# Designing a minibinder for a DUF968 domain-containing protein

The target is a DUF968 domain-containing protein from Enterobacteriaceae.

Target sequence: KTVVSIAVDPESPESFMRRPKRCRWVNEKYTRWVKTQPCACCGKPADDPHHLIGHGQGGMGTKSHDIFTLPLCREHHNELHADPLAFEKKYGSQIELIFRFLDHAFATGVLG

Starting binder: SEEEKKEFEKIIAEMKKDLDEMYRAFGKSKSLRLFARAFKKLLELFEQLVKDENYEEADVLKDVMDDFVELFEEALKQ

Predicted starting complex, target first:
């Protein structure tokens, strides 16, 4: 089973002691694992992991943390991006779907 | 350092208050229960990082957990 540790990309001694700038959690091992999981909407093979959108996390034009990702097939991934409000009415909010998926990730031991 | 450890212990205390808040809300919906469960796991990881004096990784996880709290608060409004 895949086990992913929390990782940091250290740059300077000052960031080691106390970081003035927040960093996005980036973990390709985790997102690669997410890509192997069935689509949260239909159970078909997932495409690239979907990062949470529209909630201010990650700022404008930047991605949220890799931990806030969801496996979606290409069709549902496109549907969510095309109309997030309509998608969420149909399948549940992104937040709820991601946290349900996180619960699964912890239960399998991938995170931890 | 001792100062870093004390600072992170204060952060842990704040996070435990956030968890209590989530527990009080979880009876209202299934999704709120999932928030509390996930946050508790993140807090356990955070506590371990602080115990191991891995403050660089703890700082990154703190950013994740801060964003988690904001998402929880947004979910409460729904």
């Amino acid at each position: 089973k895949t086990v992913v540790s929390i990782a940091v990309d250290p740059e300077s001694p000052e960031s080691f002691m106390r970081r003035p700038k927040r960093c996005r959690w980036v973990n390709e091992k985790y997102t690669r694992w997410v890509k192997t999981q069935p689509c949260a909407c239909c159970g078909k093979p997932a495409d690239d992991p979907h990062h949470l959108i529209g909630h201010g996390q990650g700022g404008m034009g930047t991605k949220s943390h890799d931990i806030f990702t969801l496996p979606l097939c290409r069709e549902h991934h496109n549907e969510l991006h095309a109309d997030p409000l309509a998608f969420e009415k149909k399948y549940g909010s992104q937040i709820e779907l991601i946290f349900r998926f996180l619960d699964h990730a912890f239960a399998t031991g991938v995170l931890g | 350092s001792e100062e870093e450890k004390k600072e992170f212990e204060k952060i842990i205390a704040e996070m435990k208050k956030d968890l209590d808040e989530m527990y009080r809300a979880f009876g209202k919906s299934k999704s709120l229960r999932l928030f509390a469960r996930a946050f508790k796991k993140l807090l356990e990881l955070f506590e371990q990082l602080v115990k191991d004096e891995n403050y660089e990784e703890a700082d990154v996880l703190k950013d994740v957990m801060d964003d988690f709290v904001e998402l929880f608060e947004e979910a409460l409004k729904q």

All structures and effects on binding described here are computed predictions, not measurements.

## Helix 3 and the target's R22 loop

The first candidate makes the change D63->N in binder helix 3, where D63 forms a salt bridge with target R22 and hydrogen-bonds to the backbone of target C23. It comes out ahead of the starting design in the prediction and becomes the current lead. N63 keeps the C23 bond and trades the salt bridge for hydrogen bonds to R22, including a backbone one. A neutral amide can both donate and accept, which may suit this loop.

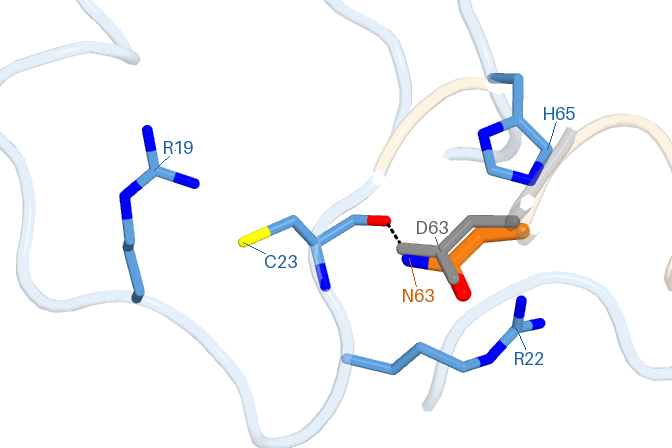
D63->N near target R19, R22, C23 and H65, with the old side chain gray, the new one orange and target residues blue. The close-ups each come from a single predicted structure, whose polar contacts are dashed; the text follows the consensus of the predictions, so the two can differ.

Next, N63->R replaces that amide, while E74->D shortens a helix 3 residue that hydrogen-bonds to target H55 and touches target I95. The pair comes out far behind the current lead in the prediction. R63 only grazes the loop, and D74 hardly reaches H55. Charge repulsion from target R22 and the shorter reach of aspartate could both contribute.

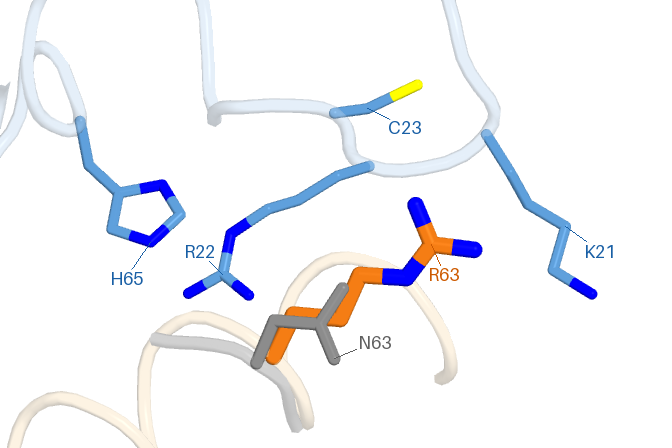
N63->R beside target K21, R22, C23 and H65.

## The face around target F99

A38->M enlarges a helix 2 residue that touches target L102. With it comes F68->M in helix 3, where the binder's phenylalanine lies against target F68 and F99. The prediction puts this candidate ahead, and both changes are kept. M68 retains the same partners, while M38 spreads across target F99, L102, D103 and F106. It probably fills space that alanine left empty, though neither change is tested alone.

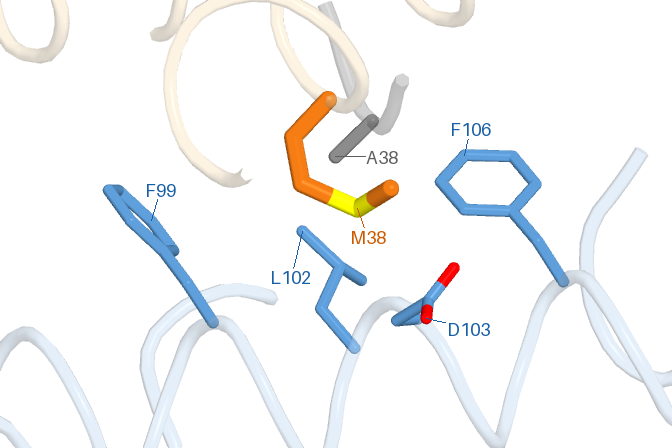
A38->M among target F99, L102, D103 and F106.

The next pair is F35->M in helix 2 and L61->M in helix 3. F35 rests on target I95 and F99, and L61 on target I6. This candidate comes out ahead in the prediction and takes over as the current lead. M35 holds the same contacts, M61 switches to target W25, and binder L71 regains a contact with F99. Flexible methionines may help the helices settle against these rings.

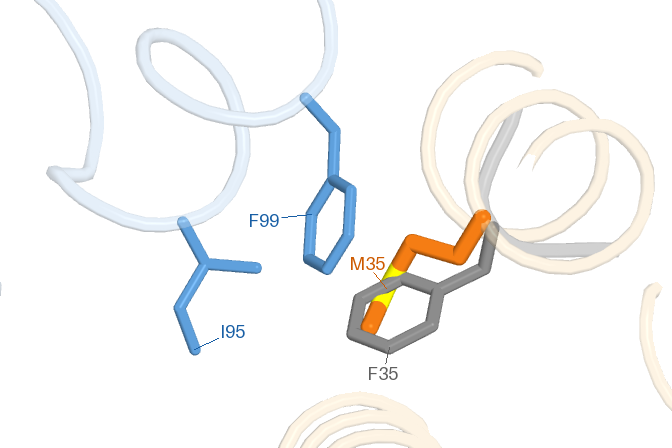
F35->M next to target I95 and F99.

## Around target W25

D59->E lengthens a helix 3 residue with no steady target contact. The prediction has it level with the current lead, which stays. E59 finds no partner either, so its extra length probably matters little.

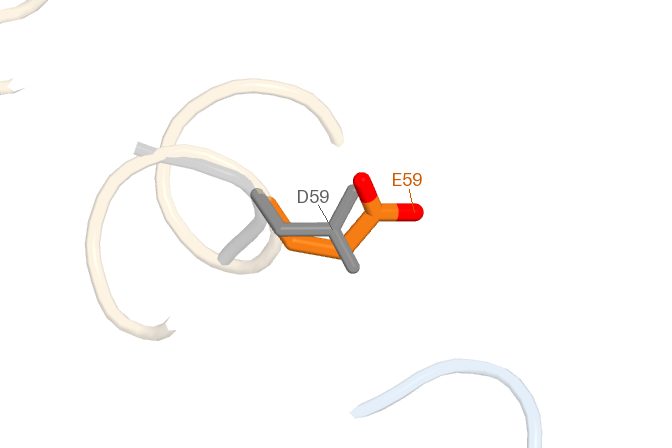
D59->E, with no target residue close enough to be drawn.

K28->S alters a binder loop residue with no lasting target contact, and V60->A trims a helix 3 residue resting on target W25. Together they come out about even in the prediction and are not kept. S28 makes no steady contact, and A60 still touches W25, although binder D67 loses its packing against target H65.

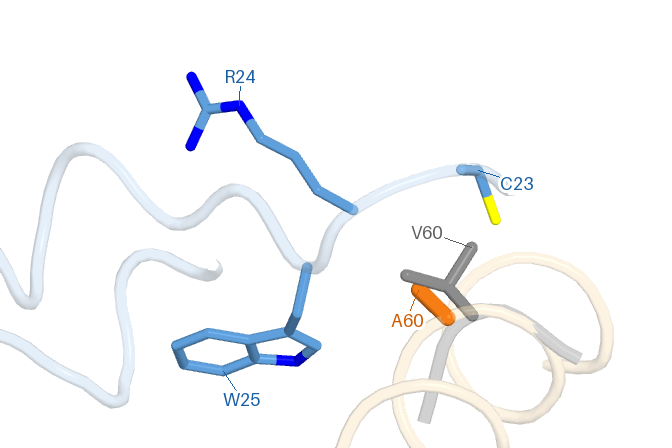
V60->A near target C23, R24 and W25.

One helical turn along, V64->W replaces a valine nestled among target W25, H65, I67 and F68. This single change comes out far behind in the prediction. W64 reaches target I6 but loses F68, while binder M61, N63 and L71 lose packing against target W25, R22 and F99, respectively. The indole is probably too bulky, disturbing the fit along helix 3.

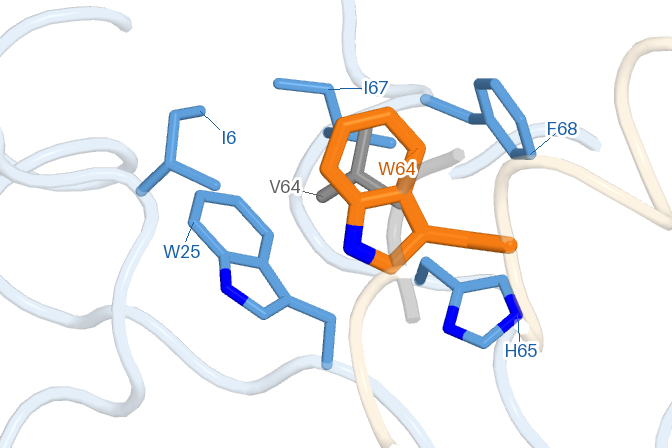
V64->W among target I6, W25, H65, I67 and F68.

Another candidate combines I12->V, D66->E and V60->A. I12 in helix 1 has no steady target contact, D66 in helix 3 only brushes target R22, and V60 sits on target W25. The predicted result is a tie, leaving the current lead in place. V12 stays out of contact and A60 keeps W25. E66 gains a salt bridge with R22, so a new ion pair does not guarantee an advantage.

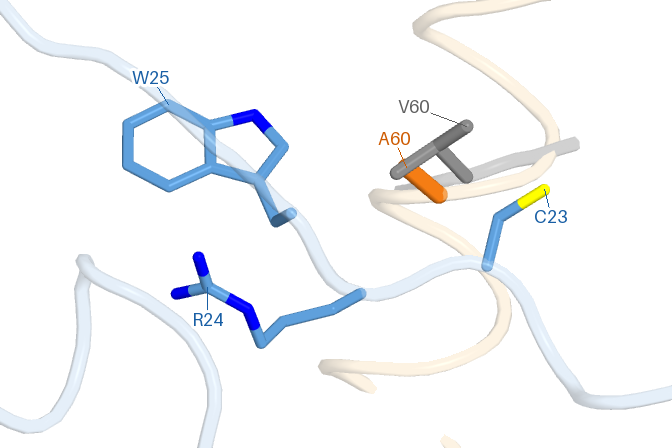
V60->A, one of this candidate's changes, beside target C23, R24 and W25.

V60->A is then tried alone at its site on target W25. It too comes out level in the prediction and is set aside. Alanine still reaches the ring, though binder D67 and L71 lose packing against target H65 and L52. Valine's extra methyl groups appear dispensable.

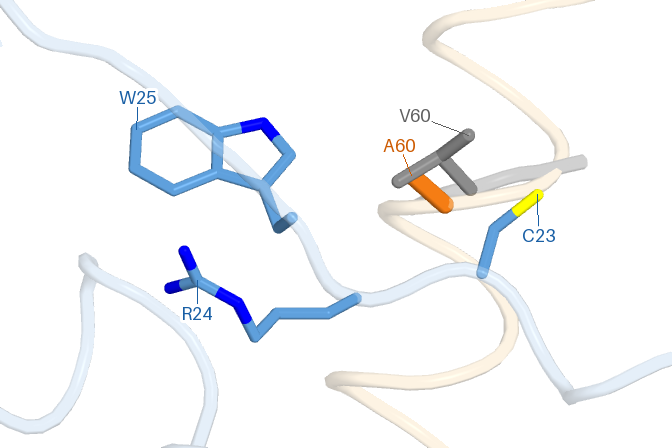
V60->A alone, with target C23, R24 and W25.

## From target H55 to F106

R37->Y, L45->S and E74->A arrive together. In helix 2, R37 forms a salt bridge with target D103, and L45 touches target F106 and G112. In helix 3, E74 lies against target H55. The prediction places the candidate far behind. Y37 only skims D103, and S45 and A74 have no steady contacts. Losing both an ion pair and packing probably explains the drop, but the blame cannot be divided.

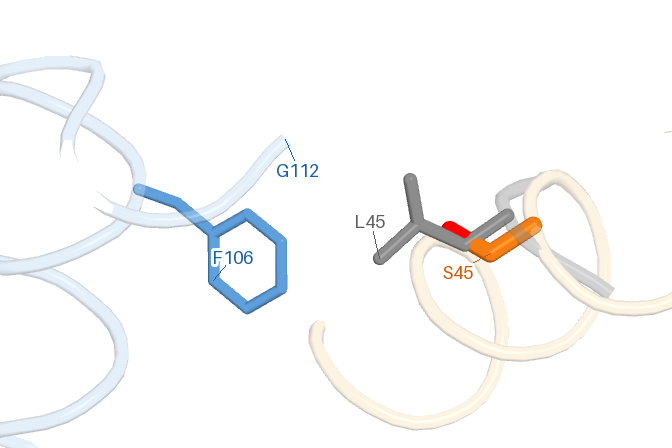
L45->S near target F106 and G112.

The next changes are L34->W, L42->M and D67->F. In helix 2, L34 touches target F99, R100 and D103, and L42 touches target F106. D67 in helix 3 makes a salt bridge with target R22 and a hydrogen bond to target H65. This set also comes out far behind in the prediction. W34 adds target E96, M42 adds target I67, and F67 lies against target L52, H65 and F68. The new packing may not repay the loss of D67's polar bonds and of N63's backbone bond to R22.

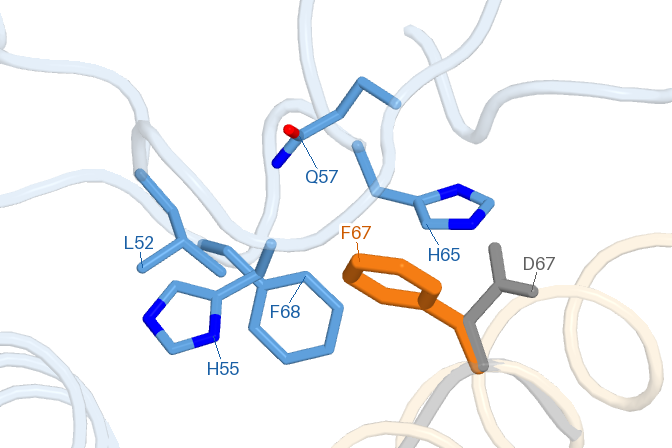
D67->F near target L52, H55, Q57, H65 and F68, with the old binder laid onto the new pose.

M35->R, D67->K and L71->Y follow. M35 covers target I95 and F99, D67 bonds to target R22 and H65, and L71 in helix 3 sits among target L52, H55, F68, I95 and F99. In the prediction the candidate falls far behind. The binder adopts a different pose, with R35 pairing with target D103, K67 touching F99, and Y71 hydrogen-bonding to target E96 and R100. A charge in the hydrophobic patch, a reversed charge near R22 and a larger residue at 71 probably make the earlier fit untenable.

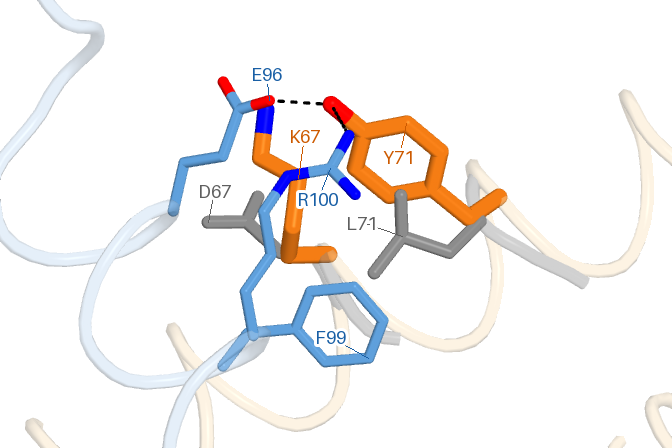
L71->Y and D67->K with target E96, F99 and R100, the old binder laid onto the new pose.

M38->F puts a ring where methionine spans target F99, L102, D103 and F106. It comes out far behind in the prediction. F38 gains target I67 but loses D103, and binder L42 and L45 both leave F106. The site seems to welcome a chain that can bend more than a rigid ring.

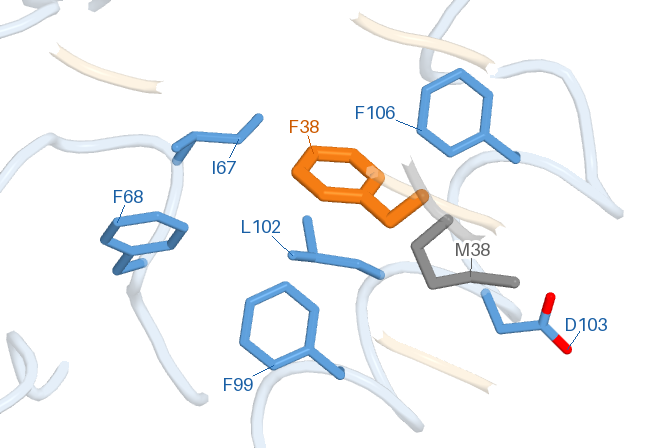
M38->F among target I67, F68, F99, L102, D103 and F106.

E57->L and L71->E both lie in helix 3. E57 has no steady target contact, whereas L71 fills the pocket lined by target L52, H55, F68, I95 and F99. The prediction leaves this pair far behind the current lead. L57 picks up target V8, but E71 retains only H55, to which it hydrogen-bonds. A carboxylate is costly to bury, making position 71 the likelier cause.

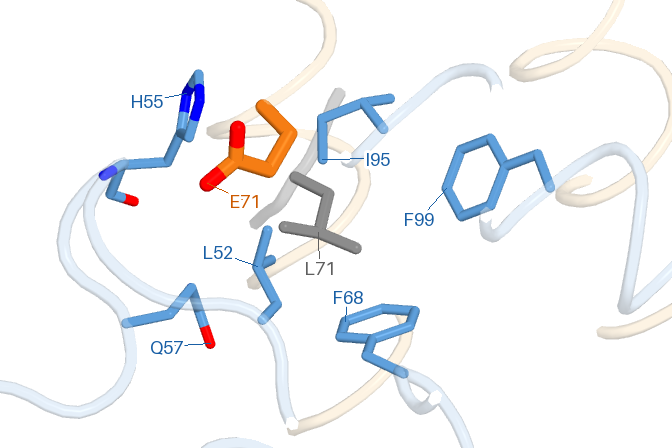
L71->E beside target L52, H55, Q57, F68, I95 and F99.

## The R22 edge and the helical face

L42->T shrinks the helix 2 leucine on target F106. In helix 3, D66->E extends the residue brushing target R22, and A75->V enlarges one with no steady contact. The candidate comes out ahead in the prediction, and all three changes enter the current lead. The pose shifts: T42 barely meets F106, E66 forms a salt bridge with R22, V75 touches target I95, and binder D67 gains target Q57. Since D66->E also appeared in a tie, the gain may depend on the other changes or on the combination.

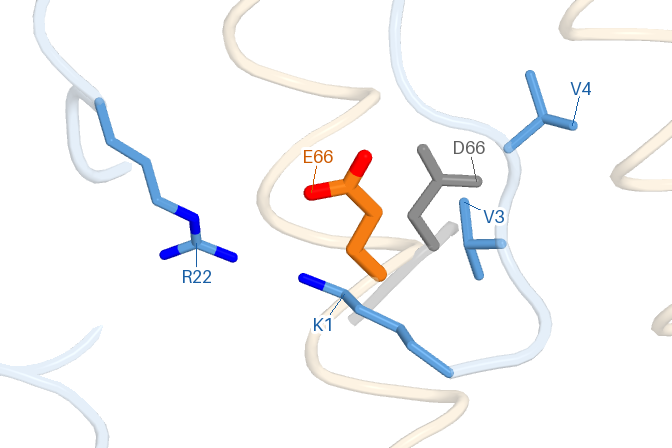
D66->E near target K1, V3, V4 and R22.

N63->Q lengthens the amide that hydrogen-bonds to target R22 and C23. This change comes out behind in the prediction. Q63 merely rests against C23, without those bonds, and binder E66 loses its salt bridge. The extra methylene probably carries the amide out of register with the loop.

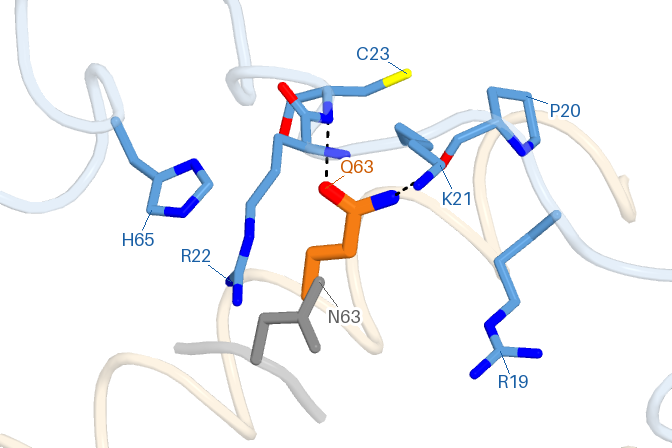
N63->Q beside the target loop from R19 to C23, and target H65.

E7->F changes a helix 1 residue with no steady target contact, while N63->W replaces the asparagine bonded to target R22 and C23. The pair comes out level in the prediction, so the current lead stands. F7 reaches target E14 and R19, and W63 lies along target P20 through C23. This added packing may offset the loss of N63's hydrogen bonds and E66's salt bridge.

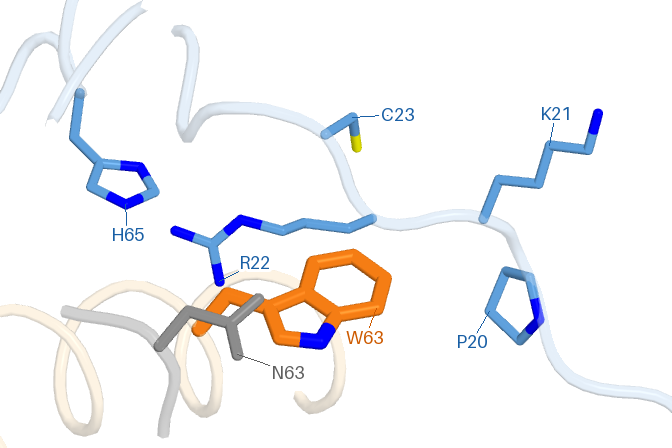
N63->W with target P20, K21, R22, C23 and H65.

M38->W replaces the methionine on target F99, L102, D103 and F106, and E66->F removes the acid paired with target R22. The prediction puts this candidate far behind. The pose shifts, with W38 keeping the same partners and F66 touching target I6, but binder M35 loses target I95 and F99. Crowding would fit the earlier result for phenylalanine at 38, though the lost salt bridge may also count.

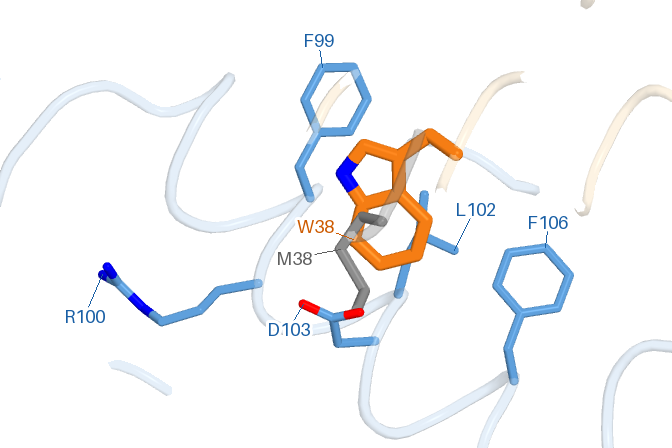
M38->W among target F99, R100, L102, D103 and F106.

## What the target wants from a binder

The best design carries F35->M, A38->M, L42->T, L61->M, D63->N, D66->E, F68->M and A75->V. It comes out far ahead of the start in the prediction, with a confidently modelled interface.

Final binder: SEEEKKEFEKIIAEMKKDLDEMYRAFGKSKSLRLMARMFKKTLELFEQLVKDENYEEADVMKNVMEDMVELFEEVLKQ

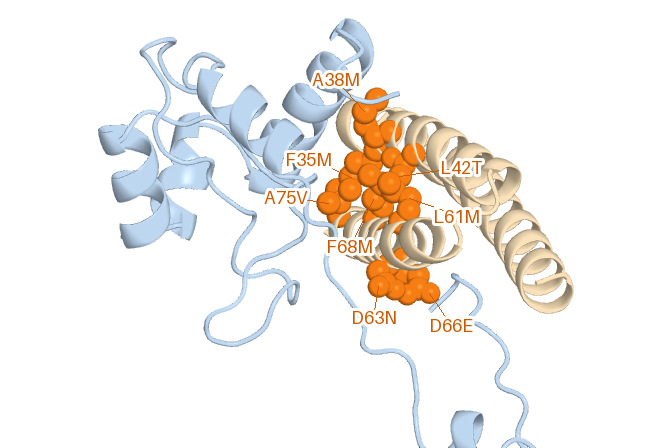
The whole final complex, with the target pale blue, the binder pale orange and side chains that differ from the start as orange spheres.

The predictions favor nonpolar, nonaromatic side chains across the target surface from F68 and I95 to F106. Binder L34, M35, M38, L45, M68 and L71 carry this packing, with V75 at its edge. Around target W25, they favor M61 and a compact V64, while valine and alanine serve equally at 60.

At the polar margins, they favor asparagine at binder position 63 for the target's R22 and C23, although tryptophan ties when paired with E7->F. The best design also places acids at 66 and 67 near target R22, E74 at target H55, and R37 opposite target D103. The support for these charges comes only from combined changes.

The predictions argue against bulky rings at binder positions 38 and 64, and against glutamine at 63. Less directly, they disfavor charges at 35 and 71, arginine at 63, and giving up the acid at 67. Extra contacts appear to help only when the neighboring residues can keep their fit.